Designing an antibody against a DUF6471 domain-containing protein

The target is a DUF6471 domain-containing protein: MSQKNHETAHEKTDSTIPSLAADWRQLVQRLLKAEMSKRGTKYQDLSDRLSNIGIHQSADNLRNKVNKGIMGADLLLQIMYVLNMRKIERDDIIDIFTDLGSPLE

The starting antibody Fv, numbered sequentially along each chain: VH: EVQLVESGAEVKKPGSSVKVSCKASGGTFSSYKISWVRQAPGQGLEWMGRINLRFGTARYAQKFQGRVTITADESTSTAYMELSSLRSEDTAVYYCARVVRDNGVELMDYWGQGTTVTVSS VL: QSALTQPASVSGSLGQSVTISCTGTSSDVRYLSSLSWYQQHPGKAPNLMIYDTNRASGVSNRFSGSKSGNTASLTISGLQAEDEADYYCSSLASSGIFVFGGGTKLTVL

Predicted complex (target, then binder):
């Protein structure tokens, strides 16, 4: 099936797709909150664990970044490391989007 | 082996609420997806909603939005479905079922044995 | 009215084969690759039989699934008395909710 990359002038409609962008931010939030809850880890604990590896983030800053679902990729990987998280799989992404009502498949 | 055991039969009056439990054994409950499906006498299966415990999300069929709440208690490995403002047409058998994805297909691989809820005046 | 349409009933004699169809009837539910089949005996919970064209664990090879276009089919060969049951197809709609077909009662003559 051919792609329709330039078929409509409205593809560039900068009318944004805020619900889709928000869904990707909710993905990050839901993933990290679920992993913290599963481990009983609070934001101060997370801050302390990051500090043990030389990464300085306050509990309040972490709470804000997780709640907004916006952070640098390096911080995300550092959080995964100190939480001893297992892999993030393609199916986890699909599951969250399905539950948000915006299934990717 | 995963098993799902539901709570016992309930008789309710119109306007009240019912909360059916679904206790899981086997597997890792904190990563489960659980659907609730009901079946009125002589009728087909009707999906009500689903909870994804890994991510703490729930989704409901439009027909039940506002009347159904699906929750879980990880400490007891138990999922719950609460249906409020009961009417006689809510008389049905209520099933819980575990949802998994295999080869791109969402499927319900283990089912509870069902809870009969009777709504009568 | 389900977005998945099944015949209300089918019948067959012992030893014969029968086919139960399931057709997607709306743009929100399309038969592509995500359809499953459940068997339900009276008074019992449904039991997963087929997902897409794969048999669930422990299901007899007399049960097979196939698909073409918007229609999936469950075929039961060598009919036995115990095959008499209700059969439901199910799929995840594009809205992220499950849909069941209306069910098909199989009578073994």
């Amino acid at each position: 099936m051919s792609q329709k990359n330039h078929e409509t002038a409205h593809e560039k409609t900068d009318s944004t797709i805020p619900s889709l962008a928000a869904d990707w931010r909710q993905l990050v939030q839901r993933l990290l909150k679920a992993e913290m809850s599963k481990r009983g880890t609070k934001y101060q604990d997370l801050s302390d664990r990051l500090s043990n590896i030389g990464i300085h983030q306050s509990a309040d800053n972490l709470r804000n970044k997780v709640n907004k679902g916006i952070m640098g990729a390096d911080l995300l990987l550092q959080i995964m490391y100190v939480l001893n998280m297992r892999k993030i799989e393609r199916d986890d992404i699909i599951d969250i989007f399905t539950d948000l009502g915006s299934p990717l498949e | 082996e995963v098993q799902l055991v539901e709570s016992g039969a309930e008789v309710k009056k119109p306007g009240s609420s019912v909360k059916v439990s679904c206790k899981a054994s086997g597997g890792t409950f904190s990563s489960y997806k659980i659907s609730w499906v009901r079946q009125a006498p002589g009728q087909g299966l009707e999906w009500m909603g689903r909870i994804n415990l890994r991510f703490g999300t729930a989704r409901y069929a439009q027909k039940f939005q506002g009347r159904v709440t699906i929750t879980a208690d990880e400490s007891t490995s138990t999922a719950y479905m609460e249906l409020s403002s009961l009417r006689s047409e809510d008389t049905a058998v209520y099933y819980c079922a575990r949802v998994v994805r295999d080869n791109g297909v969402e499927l319900m691989d283990y089912w509870g044995q069902g809870t009969t809820v009777t709504v009568s005046s | 009215q389900s977005a998945l349409t099944q015949p209300a009933s089918v019948s067959g004699s012992l030893g014969q084969s029968v086919t139960i169809s399931c057709t997607g009837t709306s743009s929100d539910v399309r038969y592509l690759s995500s359809l499953s089949w459940y068997q339900q005996h009276p008074g019992k919970a449904p039991n997963l039989m087929i997902y897409d064209t794969n048999r669930a664990s422990g299901v007899s090879n007399r049960f097979s699934g196939s698909k073409s276009g918007n229609t999936a089919s469950l075929t039961i060969s060598g009919l036995q008395a115990e095959d008499e049951a209700d059969y439901y197809c199910s799929s995840l709609a594009s809205s992220g909710i499950f849909v069941f077909g209306g069910g098909t009662k199989l009578t073994v003559l």

Every structure and every effect on binding described here comes from computation, not experiment.

Problem: Say we engineer heavy R101->M and light G96->Q into the binder. Gain, loss, or no real change in predicted binding?

Solution: A large loss. Heavy R101, in CDR-H3, lies against target I94 and forms a salt bridge with D95, which methionine cannot do. Light G96, in CDR-L3, only grazes target T98 and P103. The variant cannot be placed reliably, and the starting design remains the incumbent.

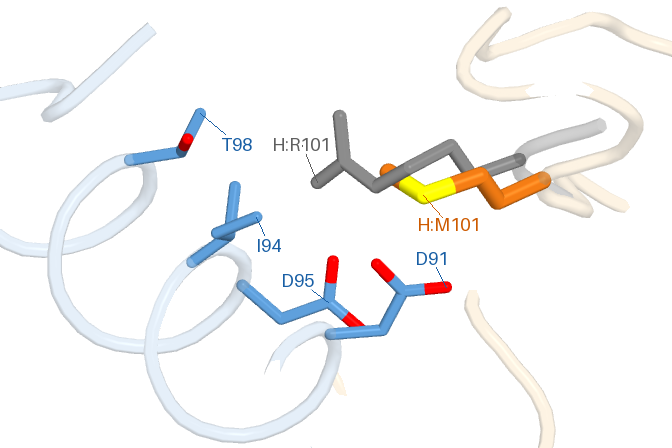
Heavy R101->M overlaid on the earlier pose, with the old side chain gray, the new one orange, and target D91, I94, D95 and T98 blue. In every panel, a dashed line is a polar contact in that particular model; the text goes by what most predictions agree on, which may be fewer bonds.

Problem: Give a verdict on heavy S30->T with heavy N52->G: tighter, looser, or the same?

Solution: Looser, by prediction. Heavy S30 (CDR-H1) brushes target K38, and heavy N52 (CDR-H2) brushes target D95 and D99. Such faint contacts explain little, and the variant's pose is uncertain. The incumbent stays.

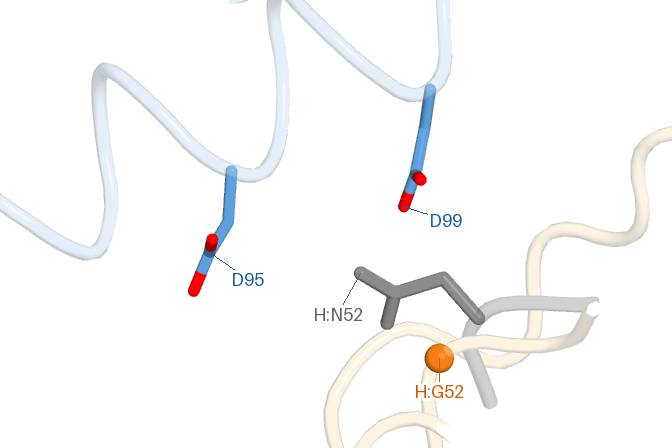
Heavy N52->G beside target D95 and D99.

Problem: Is heavy F55->V deleterious to binding?

Solution: No, it is predicted to be about neutral. In CDR-H2, phenylalanine covers target L31, A34, D92 and I96, while valine reaches only D92 and I96. The pose shifts: heavy R54 trades target E35 for E89, heavy K33 pairs with target D91, and the heavy S30 backbone hydrogen-bonds to target K38. These contacts may offset the lost packing. The mutation is not kept.

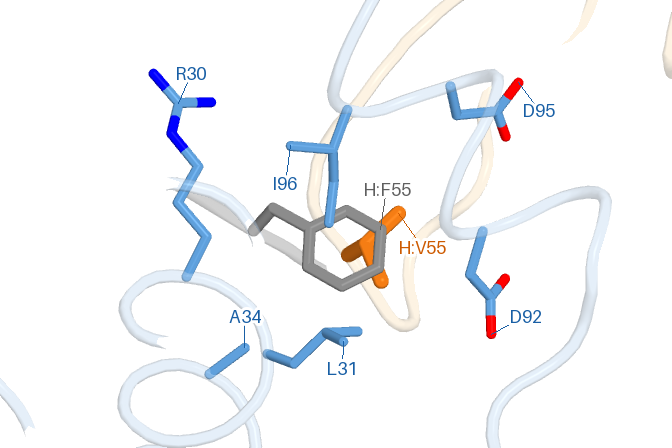
Heavy F55->V among target L31, A34, D92 and I96.

Problem: Say we introduce heavy R54->K and heavy E106->L. Gain, loss, or no real change?

Solution: A predicted gain. In CDR-H2, lysine keeps arginine's salt bridge to target D92 but loses the one to E35. In CDR-H3, leucine replaces a negative charge close to target D95 and only skims D95 and T98. As the pose shifts, the heavy G56 backbone hydrogen-bonds to target R30, heavy R101 meets target D91, and light R30 meets target E105. Relief of repulsion is plausible, though this step isolates neither mutation. Both carry forward.

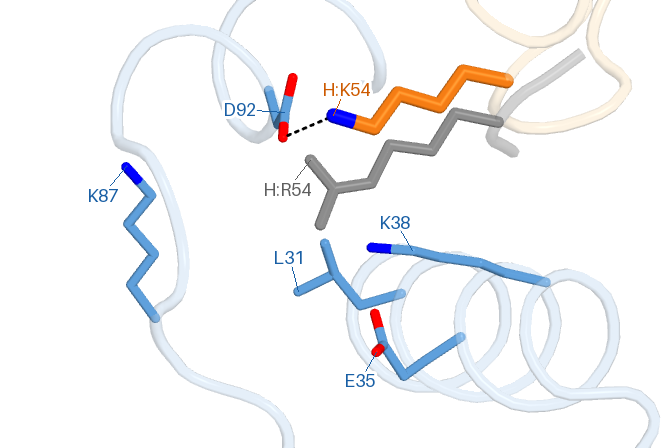
Heavy R54->K near target E35, K38 and D92.

Problem: Give a verdict on heavy R50->L with light L92->V: tighter, looser, or the same?

Solution: Far looser in the model, with no dependable pose. Heavy R50 (CDR-H2) gives up the charge that pairs with target D99, while light L92 (CDR-L3), which rests on target T98, is shortened. Either could matter, and neither is kept.

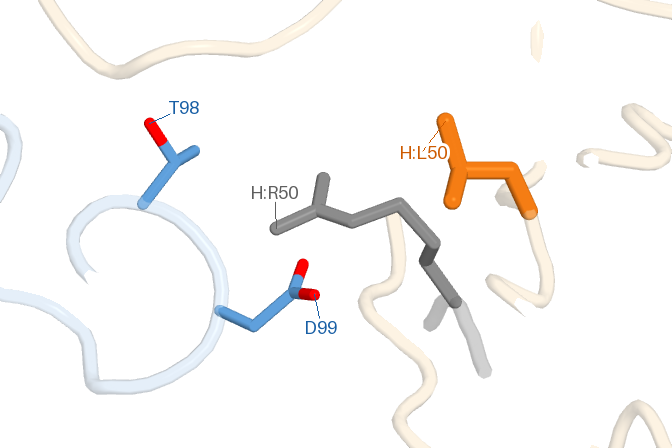
Heavy R50->L beside target T98 and D99.

Problem: Is heavy F55->W with heavy R101->L deleterious?

Solution: Yes, severely so by prediction. Tryptophan may crowd the patch around target L31, A34 and I96, and leucine cannot form arginine's salt bridge to target D95. No trustworthy pose emerges to check either idea, and the incumbent stands.

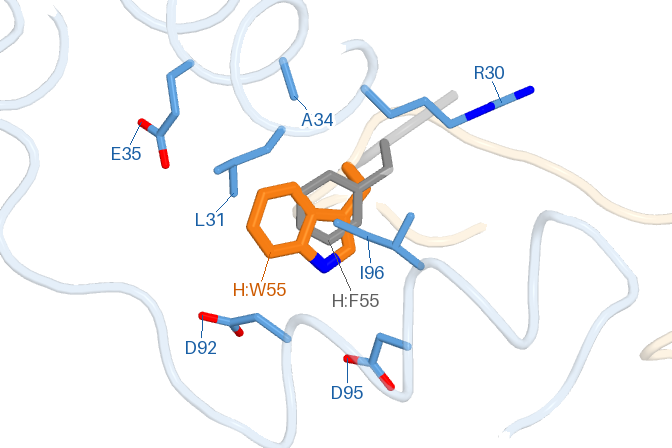
Heavy F55->W among target R30, L31, A34, D92 and I96.

Problem: Say we make heavy T57->I. Gain, loss, or no real change?

Solution: A computed gain. This CDR-H2 threonine touches target R30 and D99, hydrogen-bonding to the latter. Isoleucine forfeits that bond but still touches both and adds target I96 and L100. The extra hydrophobic contact apparently outweighs the hydrogen bond, and this variant becomes the incumbent.

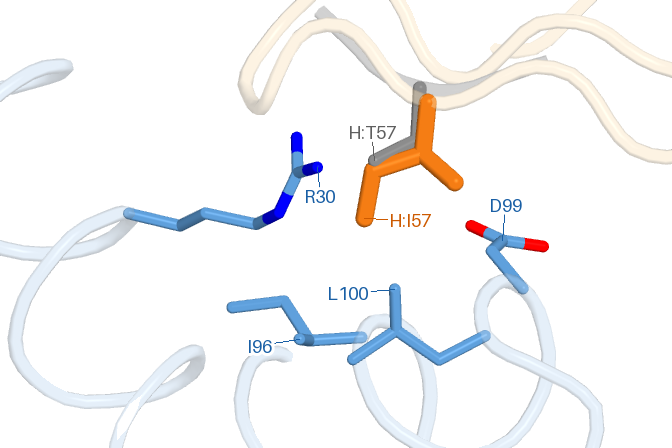
Heavy T57->I with target R30, I96, D99 and L100.

Problem: What is your verdict on heavy R101->Y with heavy L106->D: tighter, looser, or the same?

Solution: Predicted binding is far looser. Tyrosine removes the positive charge paired with target D95, and aspartate puts a negative one back nearby. Both probably suit this acidic surface poorly, although the new contacts are unresolved. Both are dropped.

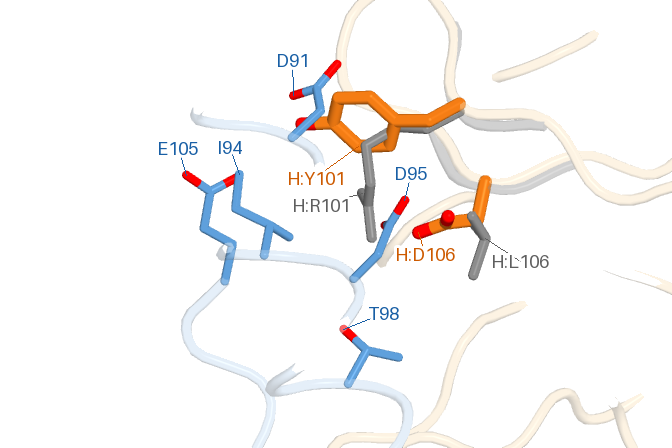
Heavy R101->Y and L106->D overlaid on the earlier pose, near target D91, D95, T98 and E105.

Problem: Is heavy R101->L alone deleterious?

Solution: Yes, the predicted loss is large, and no clear pose remains. Arginine lies along target D91 and I94 while pairing with D95. This step isolates the position and suggests that a hydrophobic side chain cannot replace arginine's reach and charge. The incumbent keeps arginine.

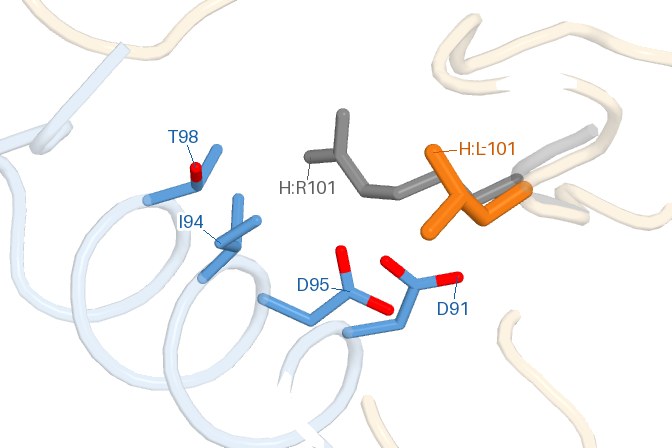
Heavy R101->L overlaid on the earlier pose, near target D91, I94, D95 and T98.

Problem: Say we combine heavy F55->M and heavy R101->S. Gain, loss, or no real change?

Solution: A predicted loss. The binder sits differently. Methionine retains target L31, A34, D92 and I96 but loses R30, while serine merely grazes target E89 and D91. The missing salt bridge to D95 is a likely contributor, and the pair is set aside.

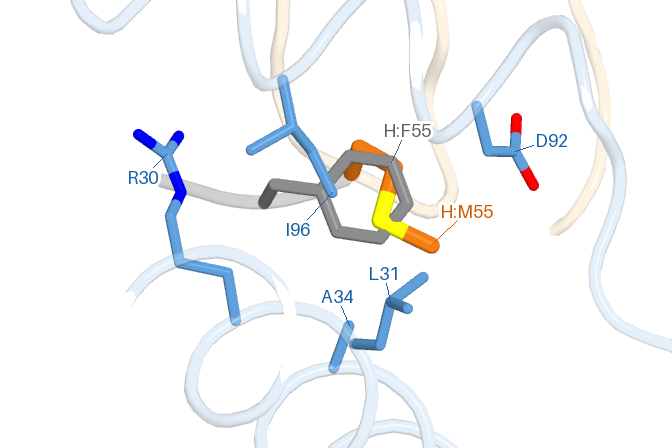
Heavy F55->M among target R30, L31, A34, D92 and I96.

Problem: Give a verdict on heavy K33->Y with heavy K54->V: tighter, looser, or the same?

Solution: Much looser, as modelled. Heavy K33 (CDR-H1) forms a salt bridge with target D95, as heavy K54 does with target D92. Neutralizing both lysines plausibly explains why the variant finds no convincing placement. The incumbent holds.

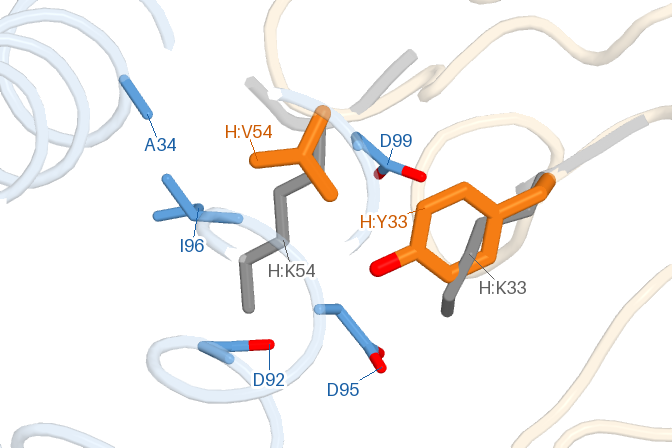
Heavy K33->Y and K54->V overlaid on the earlier pose, near target A34, D92, D95 and D99.

Problem: Is heavy R101->H with light S27->K deleterious?

Solution: Yes, strongly so by prediction. Histidine still lies against target D91 and I94, but offers D95 a hydrogen bond in place of a salt bridge. Light position 27 (CDR-L1) makes no lasting contact before or after, so the lost charge is the likelier cause, though it is not isolated. Neither mutation is kept.

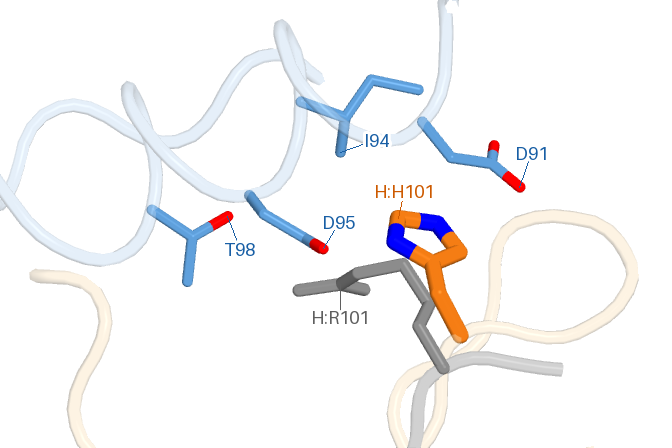
Heavy R101->H with target D91, I94, D95 and T98.

Problem: Say we engineer in light L92->H. Gain, loss, or no real change?

Solution: A computed loss. Leucine rests on target T98, whereas histidine finds no consistent partner and the binder adopts another pose. This small nonpolar contact may help orient the antibody. Leucine stays.

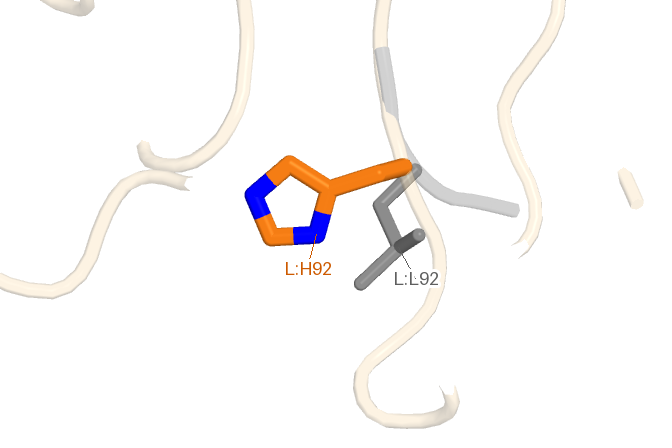
Light L92->H with the old binder overlaid on the new pose and no target residue close enough to draw.

Problem: Give a verdict on heavy F55->N with heavy I57->Y: tighter, looser, or the same?

Solution: Far looser, by prediction. Together, the original residues cover a patch that includes target L31, A34, I96 and L100. Asparagine may be too polar for it and tyrosine too bulky, but the pose is too uncertain to tell. The incumbent remains.

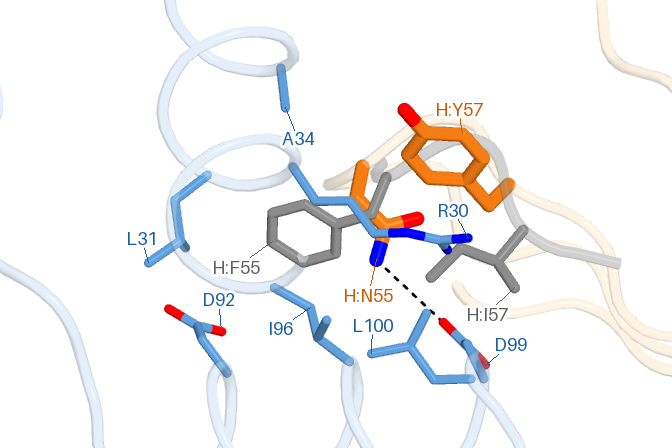
Heavy F55->N and I57->Y among target R30, L31, A34, I96 and L100.

Problem: Is heavy G56->D with light I97->G deleterious?

Solution: No, it is predicted to be advantageous. Heavy position 56 (CDR-H2) keeps its backbone hydrogen bond to target R30, and light position 97 (CDR-L3) has no stable contact either way. Elsewhere, heavy R59 gains a hydrogen bond to the target L100 backbone, and heavy R101 settles against target D95. The mutated residues' own contacts do not explain the improvement. Both carry forward.

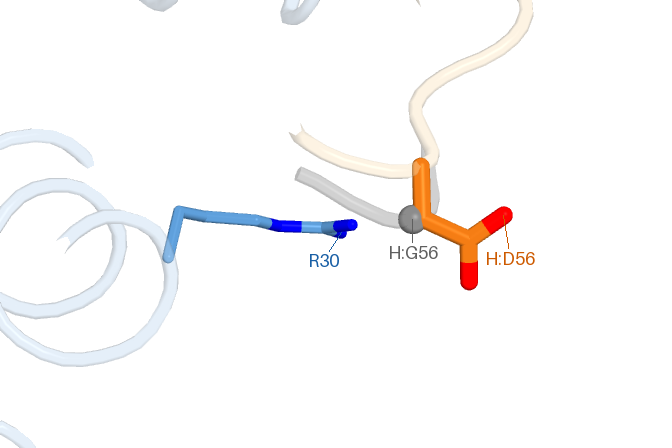
Heavy G56->D beside target R30.

The best design carries heavy R54->K, G56->D, T57->I and E106->L with light I97->G, and its predicted binding is far better than the start's: VH: EVQLVESGAEVKKPGSSVKVSCKASGGTFSSYKISWVRQAPGQGLEWMGRINLKFDIARYAQKFQGRVTITADESTSTAYMELSSLRSEDTAVYYCARVVRDNGVLLMDYWGQGTTVTVSS VL: QSALTQPASVSGSLGQSVTISCTGTSSDVRYLSSLSWYQQHPGKAPNLMIYDTNRASGVSNRFSGSKSGNTASLTISGLQAEDEADYYCSSLASSGGFVFGGGTKLTVL

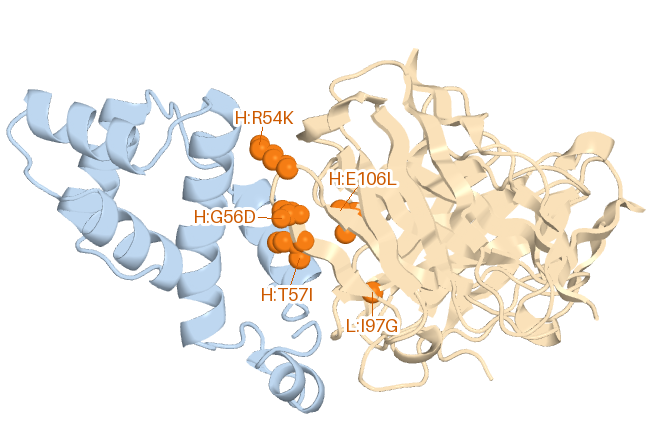
The final complex, with the target pale blue, the binder pale orange, and side chains that differ from the start as orange spheres.

The predictions favor positive side chains facing the target's helical aspartates: heavy K33 and R101 at D95, heavy K54 at D92, and heavy R50 at D99. The evidence is firmest for heavy R101, since every variant lacking it fares worse. They also favor hydrophobic cover, with heavy F55 and I57 over target L31, A34, I96 and L100, and light L92 on target T98. Valine is tolerated at heavy 55. Hydrogen bonds complete the final interface, from heavy N52 to target D99, heavy R59 to the target L100 backbone, and the backbone of heavy 55 and 56 to target R30.

The predictions argue against neutralizing the salt bridges or placing histidine at light 92. Less certainly, because the evidence comes from paired mutations, they also disfavor an acid at heavy 106 and polar or oversized side chains on the hydrophobic patch.